Target, the galactitol-specific phosphotransferase enzyme IIB component: MKKVIVACGSGVATSQTVASKVSRLLNERNQSHIKVEVIDLKSLDSHIKDSAAYIAITKVDKQYPIPVINGIAFLTGMGMEQELQKVIDACK

Starting nanobody: QVQLVESGGGLVQPGGSLRLSCAASGFTLSNYVMTWVRQAPGKGPEWIATILDDGEIAYADSTKGRFTISRDNAKNTLYLQMTSLKPEDTALYYCARVDKDSTSRYGFEYRGPGTQVTVSS

Modelled complex:
């Protein structure tokens, strides 16, 4: 069981939208063992060591020890397949 | 009726600046995720910048530091300020409204016809 996190500064609805879309896409690719969790951006650092990847919707101000995925791609559909593959690869 | 109309494009020399405008009608722009996209001849569309409904902003790496997205809620208008323009920035630029409830592979339902930016000596 692998966990991937989505965090956004103040846009809970946007984070839930991204998380729902990523979860659906993962299920379509037979990757439903990957769990997508929405968290508050203020809690991000406490979740990092338990997470395989971070799907960022807002500006990333520092380096993280896990892959950082472009969450905007899941909103726009532009580059979505590439970013989804990065999520899958991080959870291998 | 939802409409987006871009303006402010044109011919500019390398190193120059342009400010693109996207006038929105039929909806309140600040209630939606708004994005700028460009398409160069013979290439697929390229994401440039997004402003979320709460005002949070994201930029593509290719234009980060040179382009600034903003909005004026009183005028219901989205902007893209472009500086340090390069020939590689030559493209049709358009704005789009992203519908967060969409299940489509492309997450935006409405776009404008675009404004041409040509960077050439």
């Amino acid at each position: 069981m692998k966990k991937v996190i989505v965090a956004c500064g103040s846009g809970v609805a946007t984070s839930q939208t991204v998380a729902s879309k990523v979860s659906r896409l993962l299920n379509e690719r037979n990757q439903s063992h990957i769990k997508v969790e929405v968290i508050d951006l203020k809690s991000l650092d406490s979740h990092i060591k338990d997470s395989a990847a971070y799907i960022a919707i807002t500006k990333v101000d520092k380096q993280y020890p896990i892959p950082v995925i472009n969450g905007i791609a899941f909103l726009t559909g532009m580059g979505m397949e590439q970013e989804l593959q990065k999520v899958i690869d991080a959870c291998k | 009726q939802v409409q987006l109309v871009e303006s402010g494009g044109g011919l500019v020399q390398p190193g120059g600046s342009l400010r693109l405008s996207c006038a929105a009608s039929g909806f309140t722009l600040s209630n939606y995720v708004m994005t700028w996209v460009r398409q160069a001849p013979g290439k697929g569309p390229e994401w440039i910048a997004t402003i979320l409904d709460d005002g949070e902003i994201a930029y593509a790496d290719s234009t980060k530091g040179r382009f600034t997205i903003s909005r004026d809620n009183a005028k219901n208008t989205l902007y893209l300020q472009m500086t340090s323009l390069k020939p590689e920035d030559t493209a049709l630029y358009y704005c789009a409204r992203v519908d967060k409830d969409s299940t489509s592979r492309y997450g935006f339902e409405y776009r404008g016809p675009g404004t041409q930016v040509t960077v050439s000596s």

The site combined a hydrophobic patch, around target I72, L75 and M78, with a more polar region comprising the target's G9–S10–G11 loop and the helix bearing T14, T17, K21 and R24. Binder framework residues V37, P45 and W47 gathered around target M78, along with F108 of CDR3. CDR2 lay against target T14, I57, T58 and I72, while CDR3 also reached target T17, L75 and T76.

Numbering is sequential along each chain rather than by an antibody scheme, and residues belong to the binder unless marked as the target's. All structures, and every gain, loss or neutral effect, were computed rather than measured.

## Mutant 1: T35P/T50S/R105K

T35P/T50S/R105K gave a loss in predicted affinity against the starting sequence. In the parent, T50 had rested on target I72, while T35 and R105 only grazed the surface near target T76. The mutant could not be placed reliably. Proline may have disturbed the strand at 35, or serine may have missed threonine's methyl group, but the mutations could not be separated.

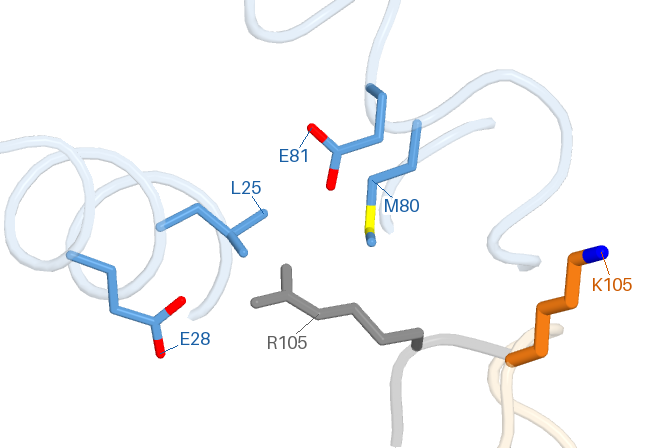
R105K near target L25, E28, M80 and E81, with the old side chain gray, the new one orange and target residues blue. The close-ups each come from a single predicted structure, whose polar contacts are dashed; only those that persist from model to model count as bonds in the text.

## Mutant 2: D53H/D54T/F108Y

For D53H/D54T/F108Y, the computed affinity declined sharply. D54 had hydrogen-bonded to the backbone of target G11, D53 had brushed target T14, and F108 had leaned on target M78. No dependable pose emerged, so a poor fit for tyrosine's hydroxyl in that hydrophobic cluster remained a guess.

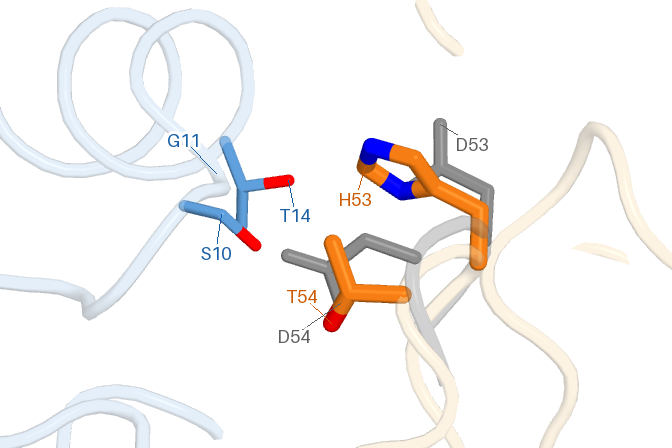
D54T and D53H beside target S10, G11 and T14.

## Mutant 3: D54S/I57N/G107A

With D54S/I57N/G107A, binding was predicted to be better, and this became the parent sequence. A107 kept the main-chain hydrogen bond to target T76 and added packing against it, presumably through the new methyl group. N57 formed a backbone-to-backbone bond with target K59. S54 gave up the bond to target G11, but E56 found the backbone of target G9, so an acidic residue still held that loop. A58 and Y106 also settled against target T58 and G77, respectively. No single mutation could take the credit.

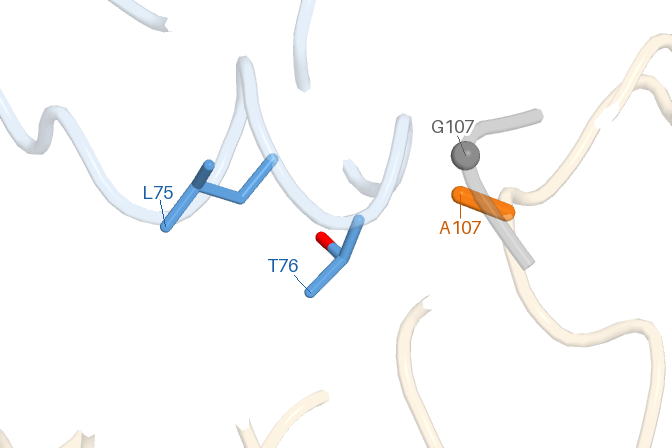
G107A beside target L75 and T76.

## Mutant 4: R105A

Introducing R105A left modelled binding about the same, and the parent sequence was retained. Arginine had only skimmed target G77, and alanine was similarly peripheral. Y106 traded its packing on target G77 for a backbone bond to target T76, and Y59 met target K59. The long charged side chain appeared dispensable.

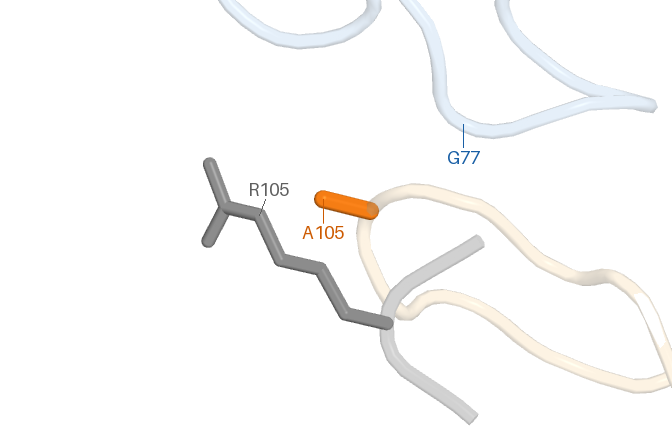
R105A beside target G77.

## Mutant 5: S104G

When S104G went into the binder, predicted affinity fell. Serine had made no persistent contact, and glycine came only marginally within reach of target K21 and R24. However, A107 lost its backbone bond to target T76, suggesting that a more flexible residue at 104 loosened CDR3 further along.

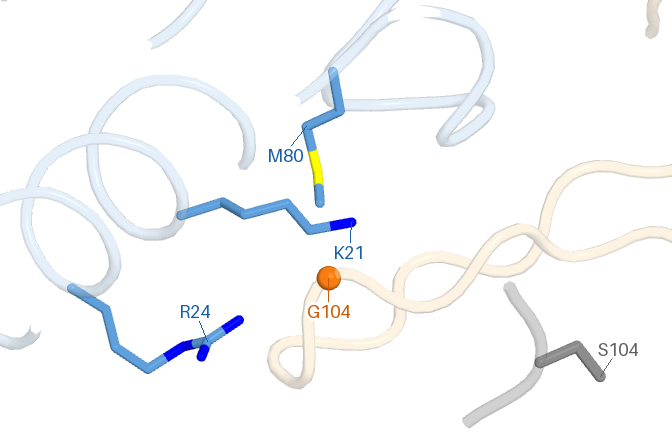
S104G near target K21, R24 and M80, with the old binder laid onto the new pose.

## Mutant 6: D101R

D101R produced a gain in predicted affinity and was carried into the parent sequence. Neither aspartate nor arginine engaged the target steadily. Instead, neighbouring K100 gained a backbone hydrogen bond to target K21 and packing against target L75, while Y106 slipped off target G77. The benefit therefore looked indirect, perhaps a change in how CDR3 sat.

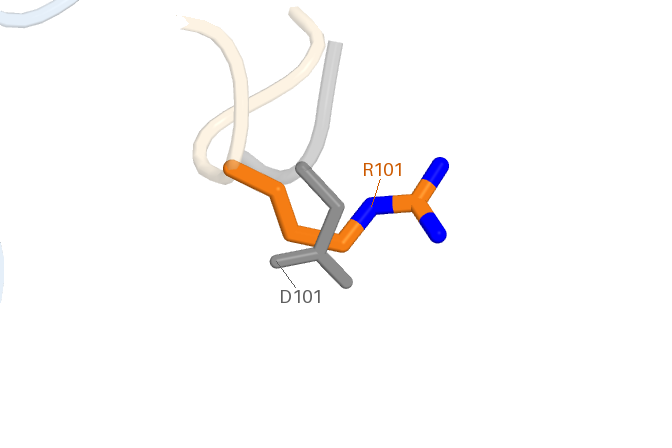
D101R, with no target residue close enough to be drawn.

## Mutant 7: A58Y

For A58Y, the modelled affinity declined steeply. Alanine had nestled against target T58 and I72. Tyrosine kept both and added packing and a hydrogen bond at target I57, while T103 reached target K21. But L52 left target T14, and E56 lost its bond and packing at target G9. The ring probably needed more room than was available, making its own contacts at the expense of the rest of CDR2.

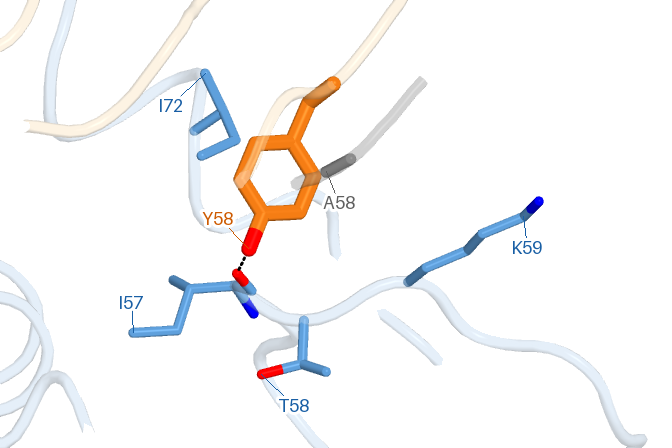
A58Y among target I57, T58, K59 and I72.

## Mutant 8: T50I/Y59R/Y106F

With T50I/Y59R/Y106F, binding was expected to be much poorer. Residue 50 moved from target I72 to L75, R59 lost tyrosine's contact with target K59, and F106 kept only a glancing contact with target M78. The whole pose shifted, creating contacts with target T14, K21 and T76 but separating V37 from target M78 and E56 from target G9. Which mutation drove the shift was unresolved.

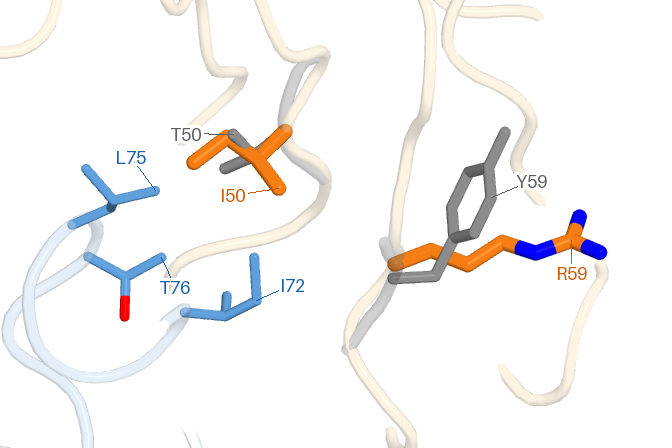
T50I and Y59R with target I72, L75 and T76, the old binder laid onto the new pose.

## Mutant 9: E56N/K100S/A107V

Introducing E56N/K100S/A107V greatly lowered predicted binding. E56 had been hydrogen-bonding to the backbone of target G9, S10 and G11, the kind of glycine-rich loop whose amides can cradle a carboxylate. The shorter, neutral asparagine retained only the packing on target T58. S100 lost lysine's bonds to target T14 and K21, and V107 touched target T76 without the backbone bond. Any of these losses could have mattered.

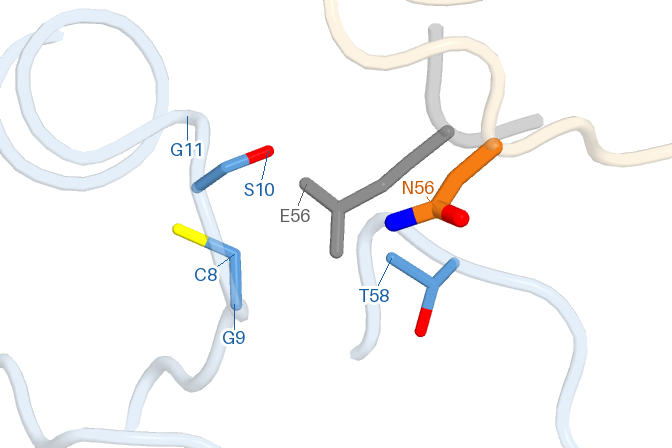
E56N with target G9, S10, G11 and T58.

## Mutant 10: E56M/S104I/F108I

When E56M/S104I/F108I was put in, computed affinity fell a long way. Methionine still lay against target G9 and T58 but made none of glutamate's hydrogen bonds, hinting that filling the space was insufficient. I108 kept target M78 but lost target T76. I104 reached target R24, while K100 and S102 both lost their backbone bonds to target K21, so CDR3 may have shared the blame.

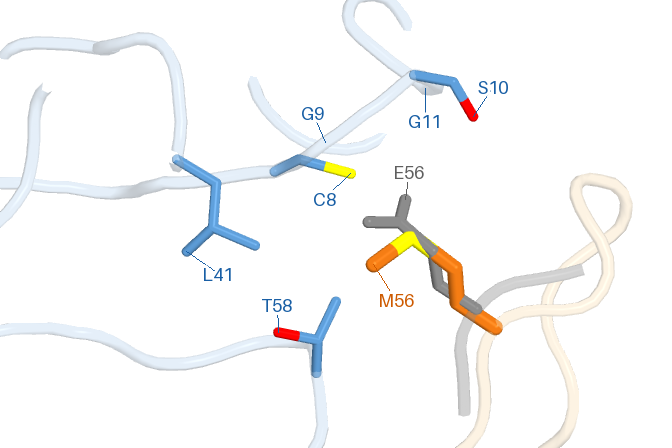
E56M with target G9, S10, G11 and T58.

## Mutant 11: A58K/D99K/T103V

A58K/D99K/T103V brought a loss in predicted affinity. K58 spread onto target A56 and I57, and V103 added target K21 to its contact with target R24. Meanwhile K99 lost aspartate's faint contacts, and K100 let go of target K21 and L75. Crowding at 58 was a plausible cause, as was extra positive charge near the basic side of the target helix.

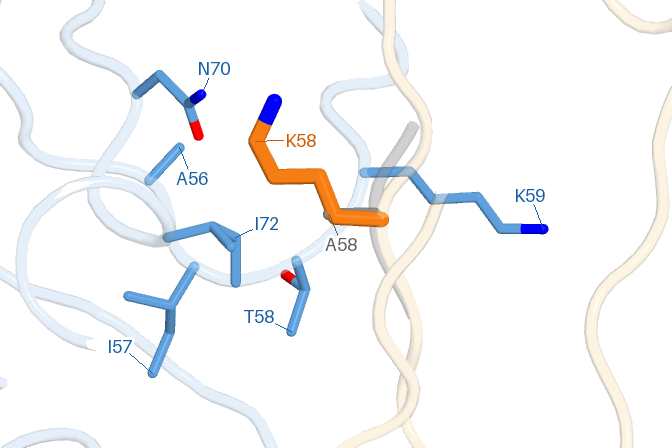
A58K among target A56, I57, T58 and I72.

## Mutant 12: E56I/V98W/F108N

For E56I/V98W/F108N, the predicted affinity declined severely, and no trustworthy pose was obtained. The mutations removed the carboxylate that held the target's G9–G11 loop, put a bulky indole where valine had met target L75, and replaced the ring against target T76 and M78 with a small amide. Each was a possible liability.

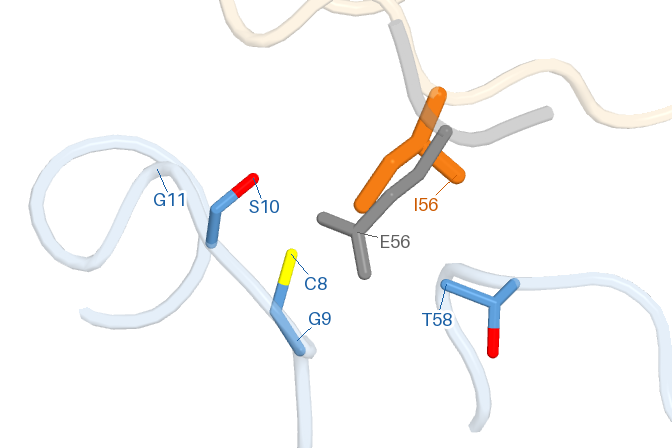
E56I with target G9, S10, G11 and T58.

## Mutant 13: K100E/R105A/E109D

With K100E/R105A/E109D, binding was computed to be better, making this the new parent sequence. The contacts did not explain the gain. E100 kept the backbone bond to target K21 but lost lysine's contacts with target T14 and L75, A105 stayed peripheral, and residue 109 had no stable partner before or after. Less positive charge near target K21 and R24 may have helped, although R105A alone had been neutral in an earlier parent.

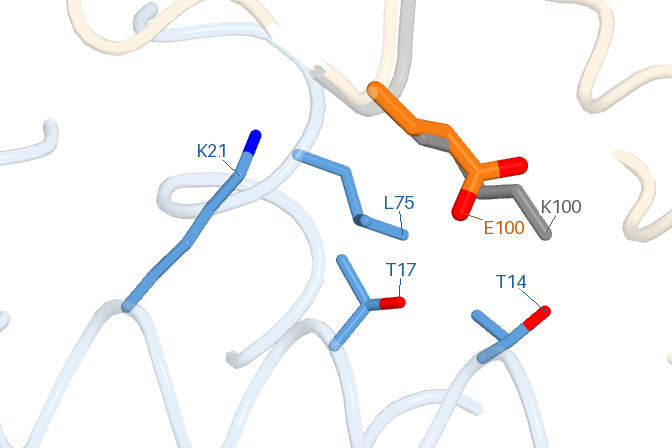
K100E with target T14, T17, K21 and L75.

## Mutant 14: T50N/L52R/Y106F

Introducing T50N/L52R/Y106F lowered modelled binding drastically and left the pose uncertain. T50 had covered target I72, L52 target T14 and I57, and Y106 target M78. An amide and a charged guanidinium probably suited the largely nonpolar surface beneath CDR2 poorly, though a cost from losing the tyrosine hydroxyl could not be excluded.

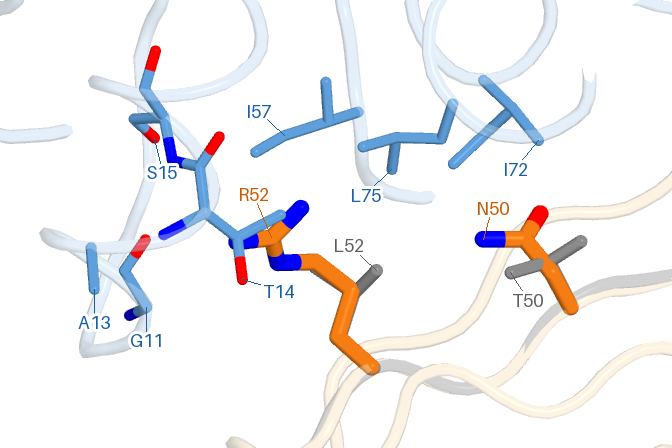
L52R and T50N near target T14, I57 and I72, with the mutant laid onto the earlier design's pose.

## Mutant 15: L52Q

When L52Q was placed in the binder, expected affinity fell. Glutamine stayed against target T14 but exchanged leucine's packing on target I57 for a hydrogen bond to its backbone. D53 also lost its bond to target T14, although E56 regained packing on target G9. This single mutation suggested that hydrophobic fit at 52 was worth more than a new polar contact.

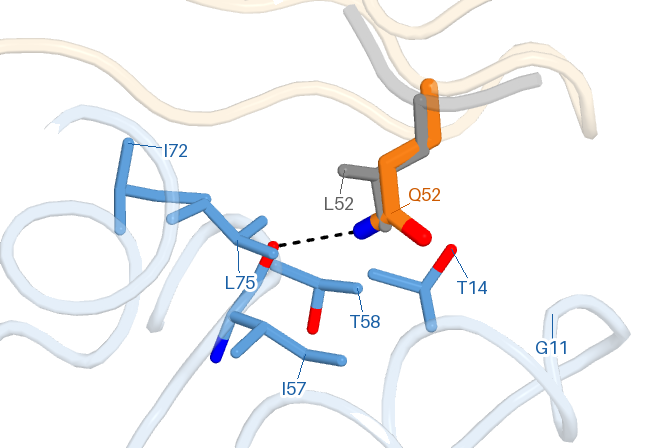
L52Q with target T14, I57 and their neighbours.

## Mutant 16: E56D/Y106N/A107P

E56D/Y106N/A107P showed a loss in computed affinity. Aspartate preserved the charge but lost the bonds to target G9 and G11, presumably because it was one methylene too short. N106 left target M78, and P107, which had no amide hydrogen to donate, lost the backbone bond to target T76. New contacts from P45 to target M78 and from E100 to target T14 evidently did not compensate.

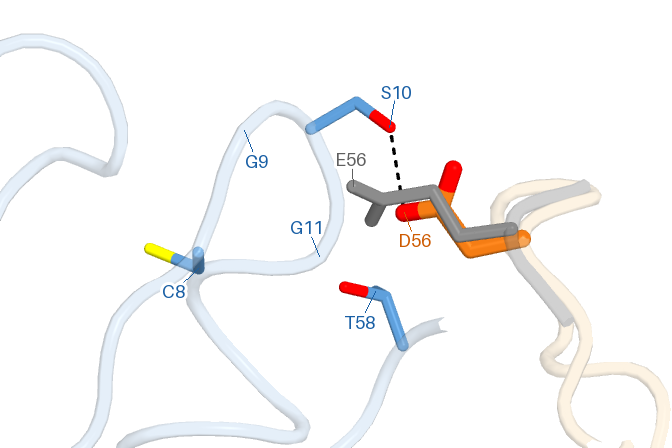
E56D with target G9, S10, G11 and T58.

## Mutant 17: L52M/A58R/Y106V

For L52M/A58R/Y106V, the predicted affinity declined heavily. R58 packed broadly and hydrogen-bonded to target N70 and the backbone of target T58. Yet M52 moved from target T14 and I57 to I72, V106 lost target M78, and E56 lost its bond to target G11. As with tyrosine and lysine, a larger residue at 58 made extra contacts in a design that fared worse, though here two other mutations could have contributed.

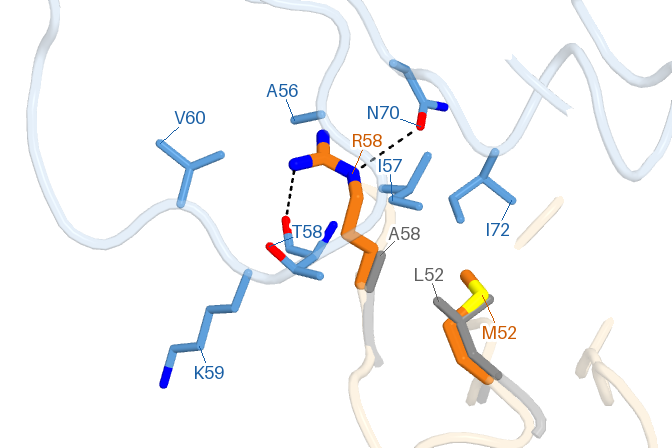
A58R and L52M among target I57, T58, N70 and I72.

## The best design and what the predictions favored

Mutant 13 was the best overall, carrying D54S/I57N/K100E/D101R/R105A/G107A/E109D. Its predicted binding was far better than the starting nanobody's, and its interface was modelled with confidence.

Final sequence: QVQLVESGGGLVQPGGSLRLSCAASGFTLSNYVMTWVRQAPGKGPEWIATILDSGENAYADSTKGRFTISRDNAKNTLYLQMTSLKPEDTALYYCARVDERSTSAYAFDYRGPGTQVTVSS

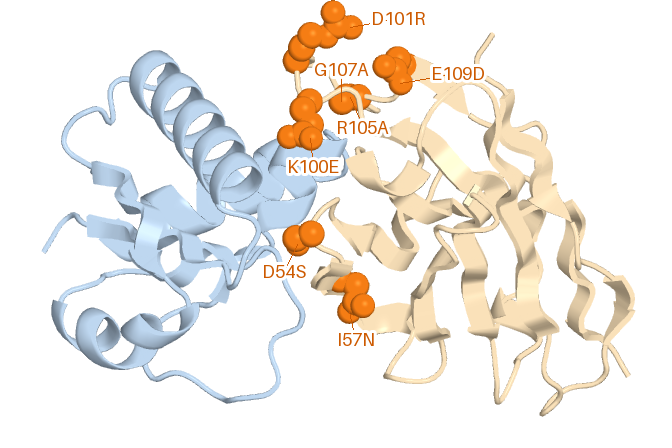
The final complex, with the target pale blue, the binder pale orange and side chains that differ from the start as orange spheres.

The predictions favored a hydrophobic centre, with V37, W47, Y106 and F108 around target M78, W47 and T50 on target I72, and V98 on target L75. In CDR2 they favored leucine at 52 against target T14 and I57, a small alanine at 58 against target T58 and I72, and a glutamate at 56 long enough to reach the backbone of the target's G9–G11 loop. Every replacement of E56 fared worse, though always alongside other mutations.

Backbone hydrogen bonds completed the modelled interface, from N57 to target K59, E100 and S102 to target K21, and A107 to target T76. Alanine at 107 offered packing while preserving that bond, which valine and proline did not. The predictions argued against bulk at 58, a polar residue at 52, glycine at 104, and a shortened or uncharged side chain at 56. Several mutants added contacts yet lost predicted affinity, so a new contact was best judged by what it displaced.